The target was the copper resistance protein CopZ. Its binding site consisted of strands bearing methionine, alanine and aromatic side chains, bordered by loops that offered both nonpolar surface and hydrogen-bonding groups.

Target sequence: MRHRPVLGASVLAGALALAGCGAGDSPADLSVGTAYMPQPVSATMAAGFLTITNDGGTGDELTSVTSDAGEVTVHETVDGAMRQVDRLPIPAHGELALESGGNHLMFEKLKRQPKQGQTLSVELHFADSDPVTVEMPVKPATYRPGGGSAHSGHTGN

Starting minibinder, 67 residues: MSKEAEKMIELLKKSPKDYPEETVMMFLEILKKAGKDEKVLEELRKILEEHGEEASFLKKQVKRVFQ

Structure prediction before any mutation:
């Protein structure tokens, strides 16, 4: 009689994953990426860009931005016209993108003109989340982040 | 035109389509602040004529800022 007792790895530490399944309405869960500032041509003003990702099930809002470098306001662009706004929504399971030609940060009363290779610090304030501090590198004046644009080959040399 | 306006025009000529839109608007505010100068408008017209459709954002903003 040939017997093969097969004790497979039937000892699974199962059921631990079940405890995490019910969070449909999780709090906002914000992270910030792709922060940058194209070197401005102005001594006192600059634009800044970043993306805020919300992995949570609850929306939030960007309500203000501060920096030791100067005064910061939040803007939108509509029909090529820029205007300051009080706040911008950050959708649940979504993002708020501050990109050239759209929503952006405007720096004013800068203590000195930002130069390529420098970094500015900003603090983002939200309606329902703790503030986030972000380092904003100063890039060449014509810099655009990569990402499928036709512009990527012109400034890389 | 002033030396500042000359510098802004020269920078804009080198890369009229490559600047972020917000930077283009800063150029134009600086140029407007130098006053309505026929020479500034002529230089902007030359840039728009040379670059055609690639300078469509610049064209829109020149029209808005200098109307």
């Amino acid at each position: 009689m040939r017997h093969r007792p097969v004790l497979g790895a039937s000892v699974l530490a199962g059921a631990l994953a079940l405890a995490g399944c019910g969070a449909g309405d999780s709090p906002a869960d914000l992270s910030v990426g792709t922060a940058y500032m194209p070197q401005p041509v102005s001594a006192t003003m600059a634009a800044g860009f970043l993306t805020i990702t919300n992995d949570g099930g609850t929306g939030d809002e960007l309500t203000s931005v501060t920096s030791d470098a100067g005064e910061v306001t939040v803007h939108e662009t509509v029909d090529g016209a820029m205007r300051q706004v009080d706040r911008l929504p950050i959708p649940a399971h979504g993002e708020l993108a501050l990109e050239s030609g759209g929503n952006h940060l405007m720096f004013e009363k800068l203590k000195r003109q930002p130069k390529q290779g420098q970094t500015l610090s900003v603090e983002l304030h939200f309606a329902d989340s703790d503030p986030v501090t972000v380092e904003m590198p100063v890039k060449p004046a014509t810099y655009r982040p990569g990402g499928g644009s036709a512009h990527s080959g012109h400034t890389g040399n | 035109m002033s030396k500042e306006a000359e510098k802004m025009i020269e920078l804009l000529k080198k890369s009229p389509k490559d600047y972020p839109e917000e930077t283009v608007m800063m150029f134009l505010e600086i140029l407007k602040k130098a006053g309505k100068d026929e020479k500034v408008l002529e230089e902007l017209r030359k840039i728009l004529e040379e670059h055609g459709e690639e300078a469509s954002f610049l064209k829109k903003q020149v029209k808005r800022v200098f109307q």

All structures and outcomes described here were computed, with no binding experiment behind them.

The binder initially presented its second helix to the strands. Its Glu22 lay against target Ala47, Phe49 and His104 and hydrogen-bonded to Ser100 and the Gly101 backbone, while its Met25 and Met26 met target methionines. Binder residues 18 to 20 reached target Pro38 and the loop around Thr142. Each step altered the current lead, and substitutions were carried forward only when the variant was predicted to be better.

Introduced in the first step, Met26 to Val and Phe57 to Ile gave a lower predicted affinity. Met26 had spanned target Met45, Ala46, Ala47 and Met106, whereas valine reached only Ala47, and the binder shifted. Position 57 lost only a faint contact with target Gly80, so the shortened side chain at 26 was the likelier cause.

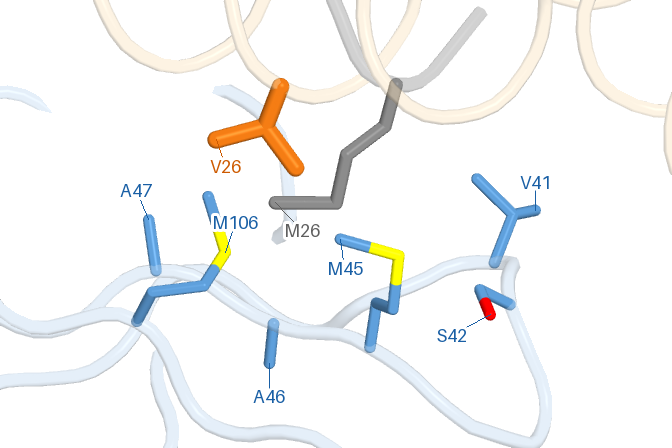
Met26 to Val, with the old side chain in gray, the new in orange, and target residues including Met45, Ala47 and Met106 in blue. Dashes in these pictures mark polar contacts in a single prediction; only those that persist from model to model count as bonds in the text.

The variant with Met26 to Ile and Ile30 to Glu was a stronger predicted binder and became the current lead. Ile26 retained target Met45, Ala46 and Met106. Where Ile30 had only grazed target Val41, glutamate lay against Ser42 and hydrogen-bonded to it. A polar partner plausibly suited that loop hydroxyl, although the two substitutions could not be credited separately.

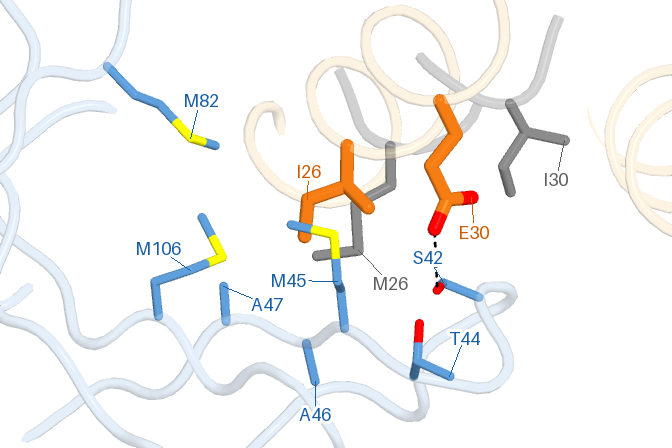
Met26 to Ile and Ile30 to Glu, with target Ser42, Met45, Ala46 and Met106.

For Met8 to Ile with Ile26 to Phe, the predicted outcome was a large loss of affinity. No reliable binding arrangement emerged, leaving the new contacts unknown. Met8 had scarcely reached target Val41, but Ile26 had fitted against target Met45 and Met106, where a rigid ring may have been too bulky.

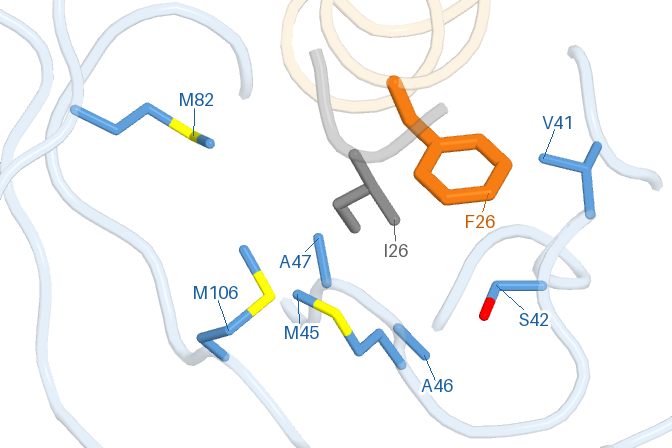
Ile26 to Phe, with target Met45, Ala46, Ala47 and Met106.

Together, Glu21 to Pro, Met25 to Leu and Ile26 to Leu compromised the computed affinity. Both leucines kept their predecessors' target partners, and position 21 remained marginal, so the contacts did not explain the decline.

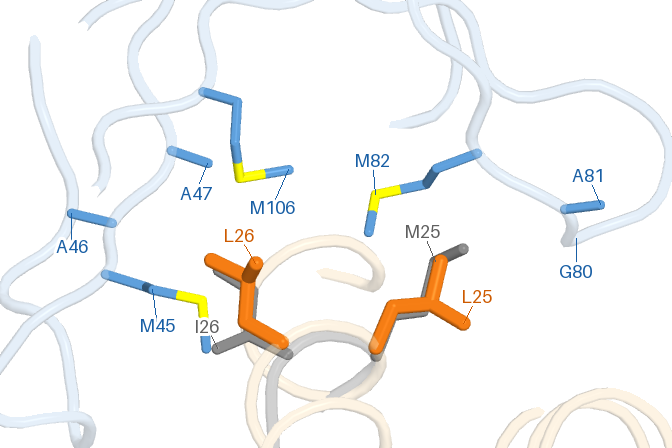
Ile26 to Leu and Met25 to Leu, with target Met45, Met82 and Met106.

A variant carrying Leu11 to Phe, Asp18 to Phe and Glu30 to Tyr was modelled as a much weaker binder. Position 11 still met target Val41, but position 18 loosened against Thr142. Tyr30 rested on target Met45 and gave up the hydrogen bond to Ser42. The added aromatic surface apparently did not repay the lost interactions.

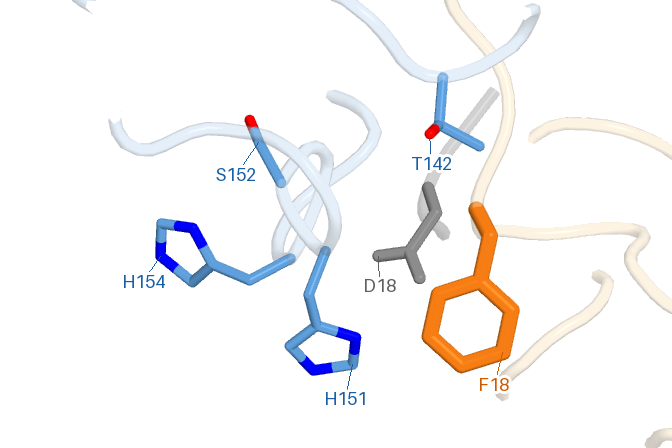
Asp18 to Phe, with target Thr142, His151, Ser152 and His154.

The next step paired Asp18 to Tyr with Pro20 to Gln, and the prediction was a loss of affinity. Gln20 left target Pro38 and hydrogen-bonded to Tyr36, Ser100 and the Tyr143 backbone. However, Tyr18 only brushed target Thr142, and binder Tyr19 and Thr23 lost packing contacts. New hydrogen bonds need not be a net gain when neighbouring contacts suffer.

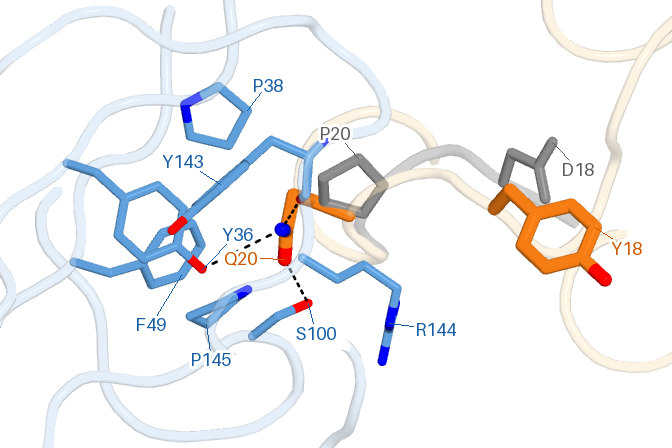
Pro20 to Gln and Asp18 to Tyr, with target Tyr36, Pro38, Ser100 and Tyr143.

Introducing Met25 to Leu, Glu30 to Ile and Gln61 to Leu reduced the expected affinity. Leu25 still met target Met82, and position 61 lost a slight contact with Gly80. Restoring isoleucine at 30 removed the hydrogen bond to target Ser42, which supported a role for the glutamate without proving it.

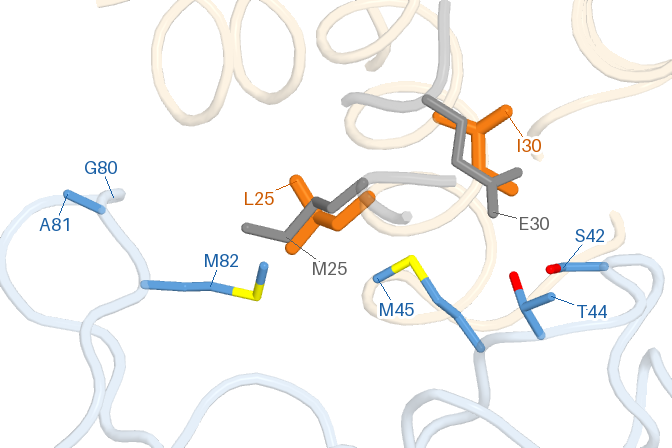
Glu30 to Ile and Met25 to Leu, with target Ser42, Met45 and Met82.

With Lys7 to Gln and Arg64 to Ser, the design was predicted to bind more weakly. Position 7 had no lasting target contact in either form. Arg64, on the fourth helix, had hydrogen-bonded to the backbone of target Asp79, whereas serine only skimmed Ala81 and Met82. It was probably too short to bridge the gap.

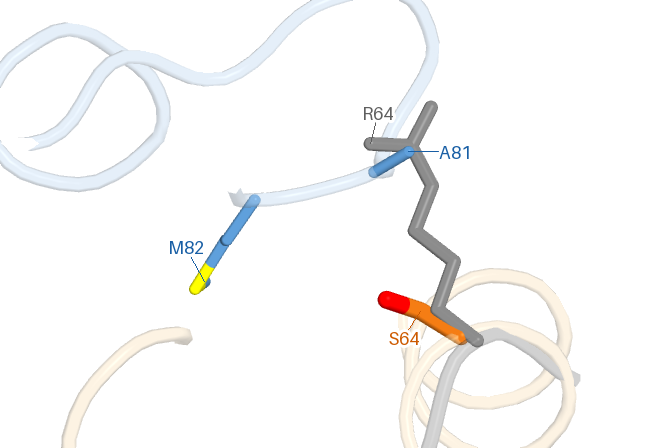
Arg64 to Ser, with target Ala81 and Met82 and the old binder superimposed on the new pose.

For Met25 to Ile, Phe27 to Ile and Glu29 to Ala, the computed outcome was a gain of affinity, and all three were carried forward. Ile25 kept target Met82, while Ile27 settled against Val41, which phenylalanine had not steadily contacted in the preceding lead. Ala29 lay at the edge of target Met45, against which binder Glu30 now also packed. The group may have seated the second helix more snugly.

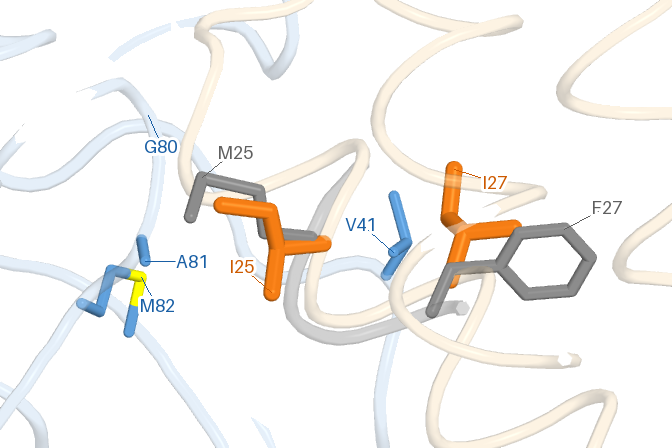
Met25 to Ile and Phe27 to Ile, with target Val41 and Met82.

Placed in this new lead, Met8 to Phe and Lys36 to Glu improved the predicted affinity, and both were kept. Phe8, on the first helix, packed against target Val41, which methionine had hardly reached. Binder loop position 36 made no stable target contact before or after. Fuller burial of the valine was a reasonable explanation, though the charge reversal could also have contributed.

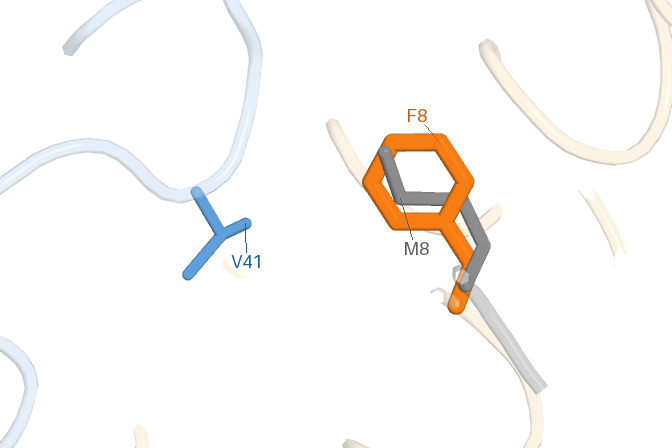
Met8 to Phe, with target Val41.

The variant combining Lys14 to Leu, Ile26 to Asp and Gln61 to Arg was a far weaker binder by computation. It could not be placed on the target with confidence. Ile26 had occupied the nonpolar patch at target Met45 and Met106, where burying a carboxylate would likely be costly. Replacing Gln61, which had hydrogen-bonded to the target Gly80 backbone, may have added to the penalty.

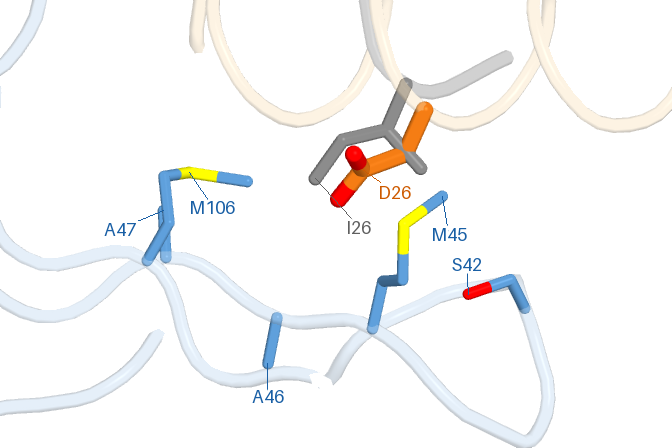
Ile26 to Asp, with target Met45, Ala46 and Met106.

Pro20 to Thr and Glu22 to Trp came next, with a predicted loss of affinity. Thr20 met target Thr142 in place of Pro38. Tryptophan kept glutamate's packing partners and a hydrogen bond to target Ser100 and added Met82, but lost the bond to Gly101. The binder shifted, and its Phe8 and Leu11 left target Val41, perhaps the price of accommodating the large ring.

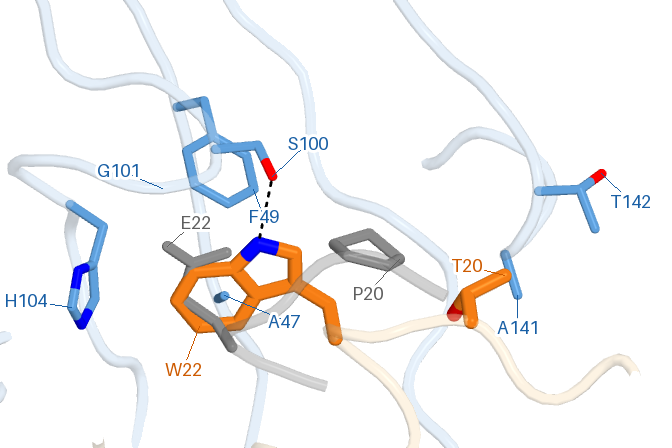
Glu22 to Trp and Pro20 to Thr, with target Phe49, Ser100, His104 and Thr142.

Introduced together, Asp18 to Thr and Glu22 to Asp severely compromised the modelled affinity. No dependable complex was obtained. Asp18 had been marginal in the current lead, whereas Glu22 had bonded to both target Ser100 and Gly101. Aspartate preserves the charge but is one methylene shorter, suggesting that reach mattered here.

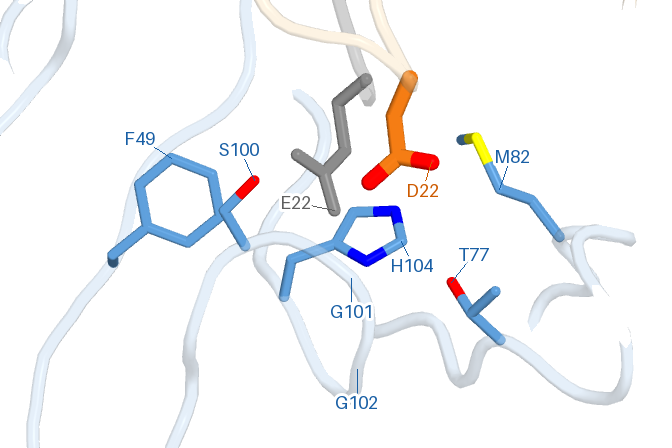
Glu22 to Asp, overlaid on the earlier design's pose, with target Phe49, Ser100, Gly101 and His104.

A variant bearing Glu30 to Tyr and Gln61 to Thr was expected to bind much more weakly. Its position on the target was uncertain. Both replaced residues had made hydrogen bonds, to target Ser42 and the Gly80 backbone respectively. Tyrosine at 30 had now accompanied two large predicted losses, though never as the only change.

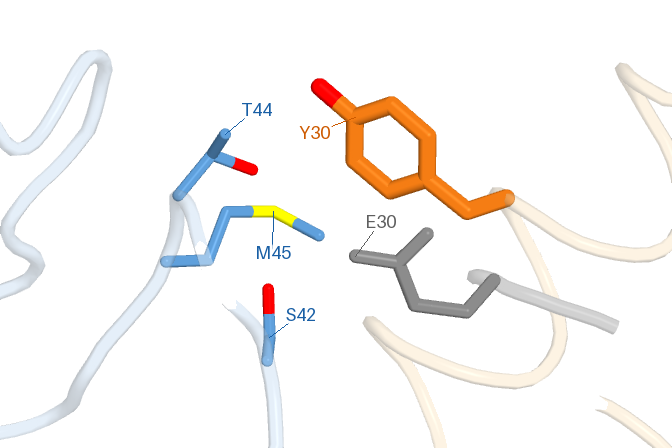
Glu30 to Tyr, overlaid on the earlier design's pose, with target Ser42, Thr44 and Met45.

For Lys14 to Leu, Glu22 to Gln and Ile27 to His, the prediction was a steep loss of affinity. Leu14 had no stable target partner. Gln22 kept the bond to target Gly101 and gained one to Thr77, but now bonded to Ser100 through its own backbone. His27 hydrogen-bonded to the backbone of target Val41 and Ser42, while binder Thr23 and Glu30 lost their packing there. Either the neutralized side chain at 22 or a polar ring beside the valine could have been responsible.

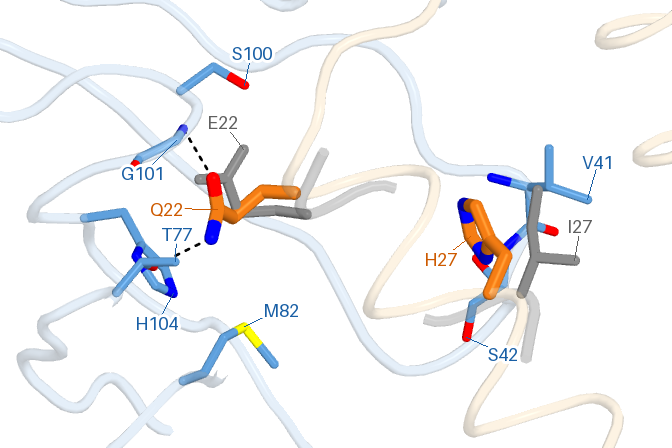
Glu22 to Gln and Ile27 to His, with target Val41, Ser42, Thr77 and Ser100.

Glu21 to Lys and Glu30 to Gln jointly lowered the computed affinity. The Lys21 backbone gained a hydrogen bond to target Ser100, but Gln30 lost the bond to Ser42 and only grazed Met45. An amide is generally a weaker acceptor than a carboxylate, which may explain why similar size was not enough.

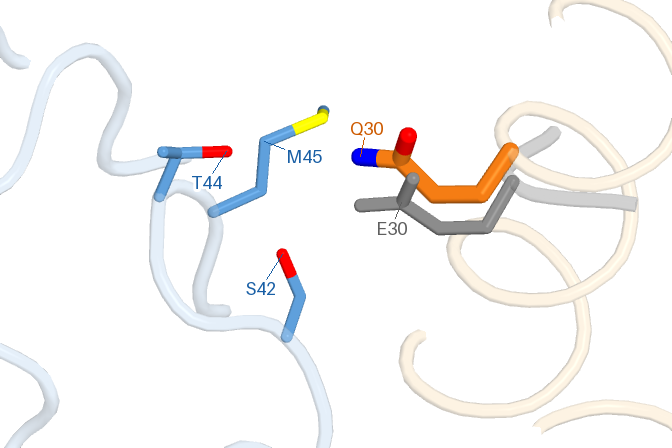
Glu30 to Gln, with target Ser42, Thr44 and Met45.

The variant with Pro20 to Thr and Arg64 to His was a far poorer predicted binder. Thr20 exchanged target Pro38 for Ser100. Arg64 had lain against target Ala81 and bonded to the Asp79 and Gly80 backbones, and histidine kept none of this. Arginine's length and multiple hydrogen-bond donors appeared to suit that loop, although losing proline's rigidity may also have mattered.

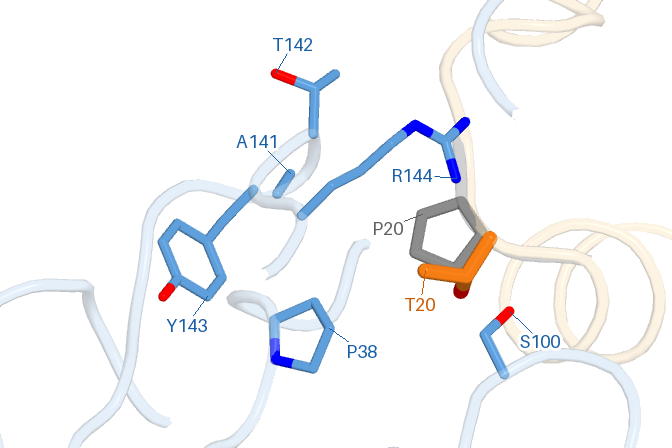
Pro20 to Thr, with target Pro38, Ser100 and Thr142.

For Glu22 to Phe with Ala29 to Met, the modelled outcome was a large loss of affinity. Met29 packed against target Met45, and Phe22 against Ala47, Phe49, Met82 and His104, but the hydrogen bonds to Ser100 and Gly101 disappeared. Binder Pro20 also left target Pro38. Nonpolar contact seemed unable to replace glutamate's polar anchoring.

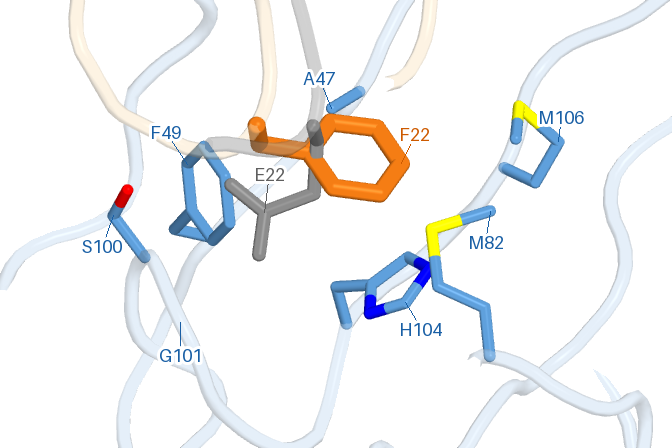
Glu22 to Phe, with target Phe49, Ser100, Gly101 and His104.

Introduced into the first helix, Lys13 to Arg and Pro16 to Val improved the predicted affinity and were retained. Neither position steadily touched the target before or after, so their own contacts offered no explanation. Binder Tyr19 gained packing against target Val41, possibly through a small adjustment at the end of the helix.

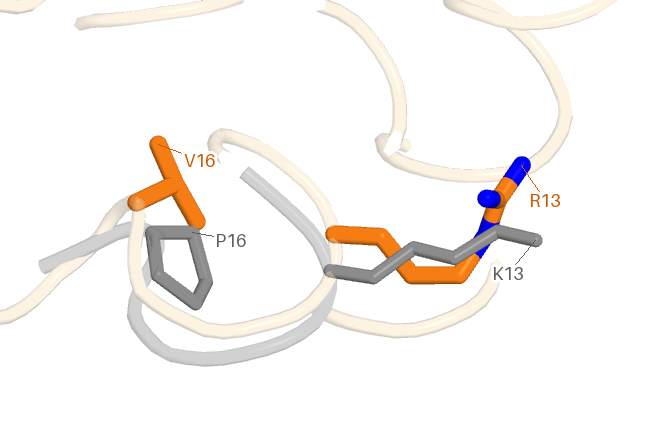
Pro16 to Val and Lys13 to Arg, with no target residue near enough to be drawn.

This variant was the best design overall, with a confidently modelled interface and predicted binding far better than at the start. It carried Met8 to Phe, Lys13 to Arg, Pro16 to Val, Met25 to Ile, Met26 to Ile, Phe27 to Ile, Glu29 to Ala, Ile30 to Glu and Lys36 to Glu.

Final sequence: MSKEAEKFIELLRKSVKDYPEETVIIILAELKKAGEDEKVLEELRKILEEHGEEASFLKKQVKRVFQ

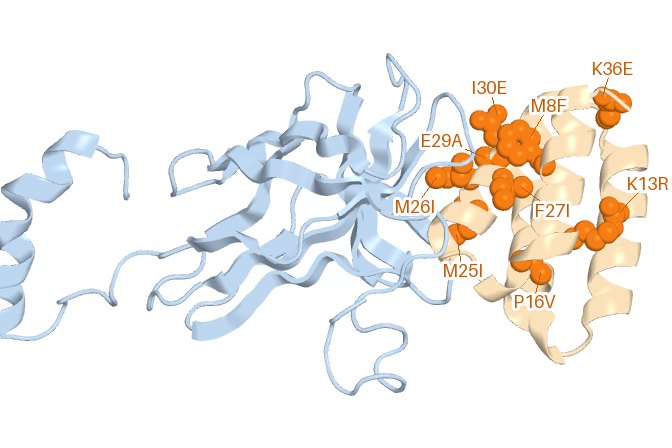
The final complex, with the target in pale blue, the binder in pale orange, and side chains that differ from the start as orange spheres.

Because substitutions always came in groups, the preferences of single positions remained inferences. The predictions favored a nonpolar centre, with binder Ile26 against target Met45, Ala46 and Met106, and Ile25 against target Met82. They also favored surrounding target Val41 with binder Phe8, Leu11, Tyr19, Thr23 and Ile27. Around this centre, they preferred long polar side chains: Glu22 for target Ser100 and Gly101, Glu30 for target Ser42, and Gln61 and Arg64 for the backbone of the target loop at Asp79 and Gly80. Binder Asp18 and Pro20 were best left against target Thr142 and Pro38.

The predictions disfavored a small, aromatic or charged residue at binder position 26, a shorter side chain at 64, and every replacement tried for the glutamates at 22 and 30, even conservative ones. Variants that gained hydrogen bonds or bulk while giving up these established contacts were predicted to bind less well.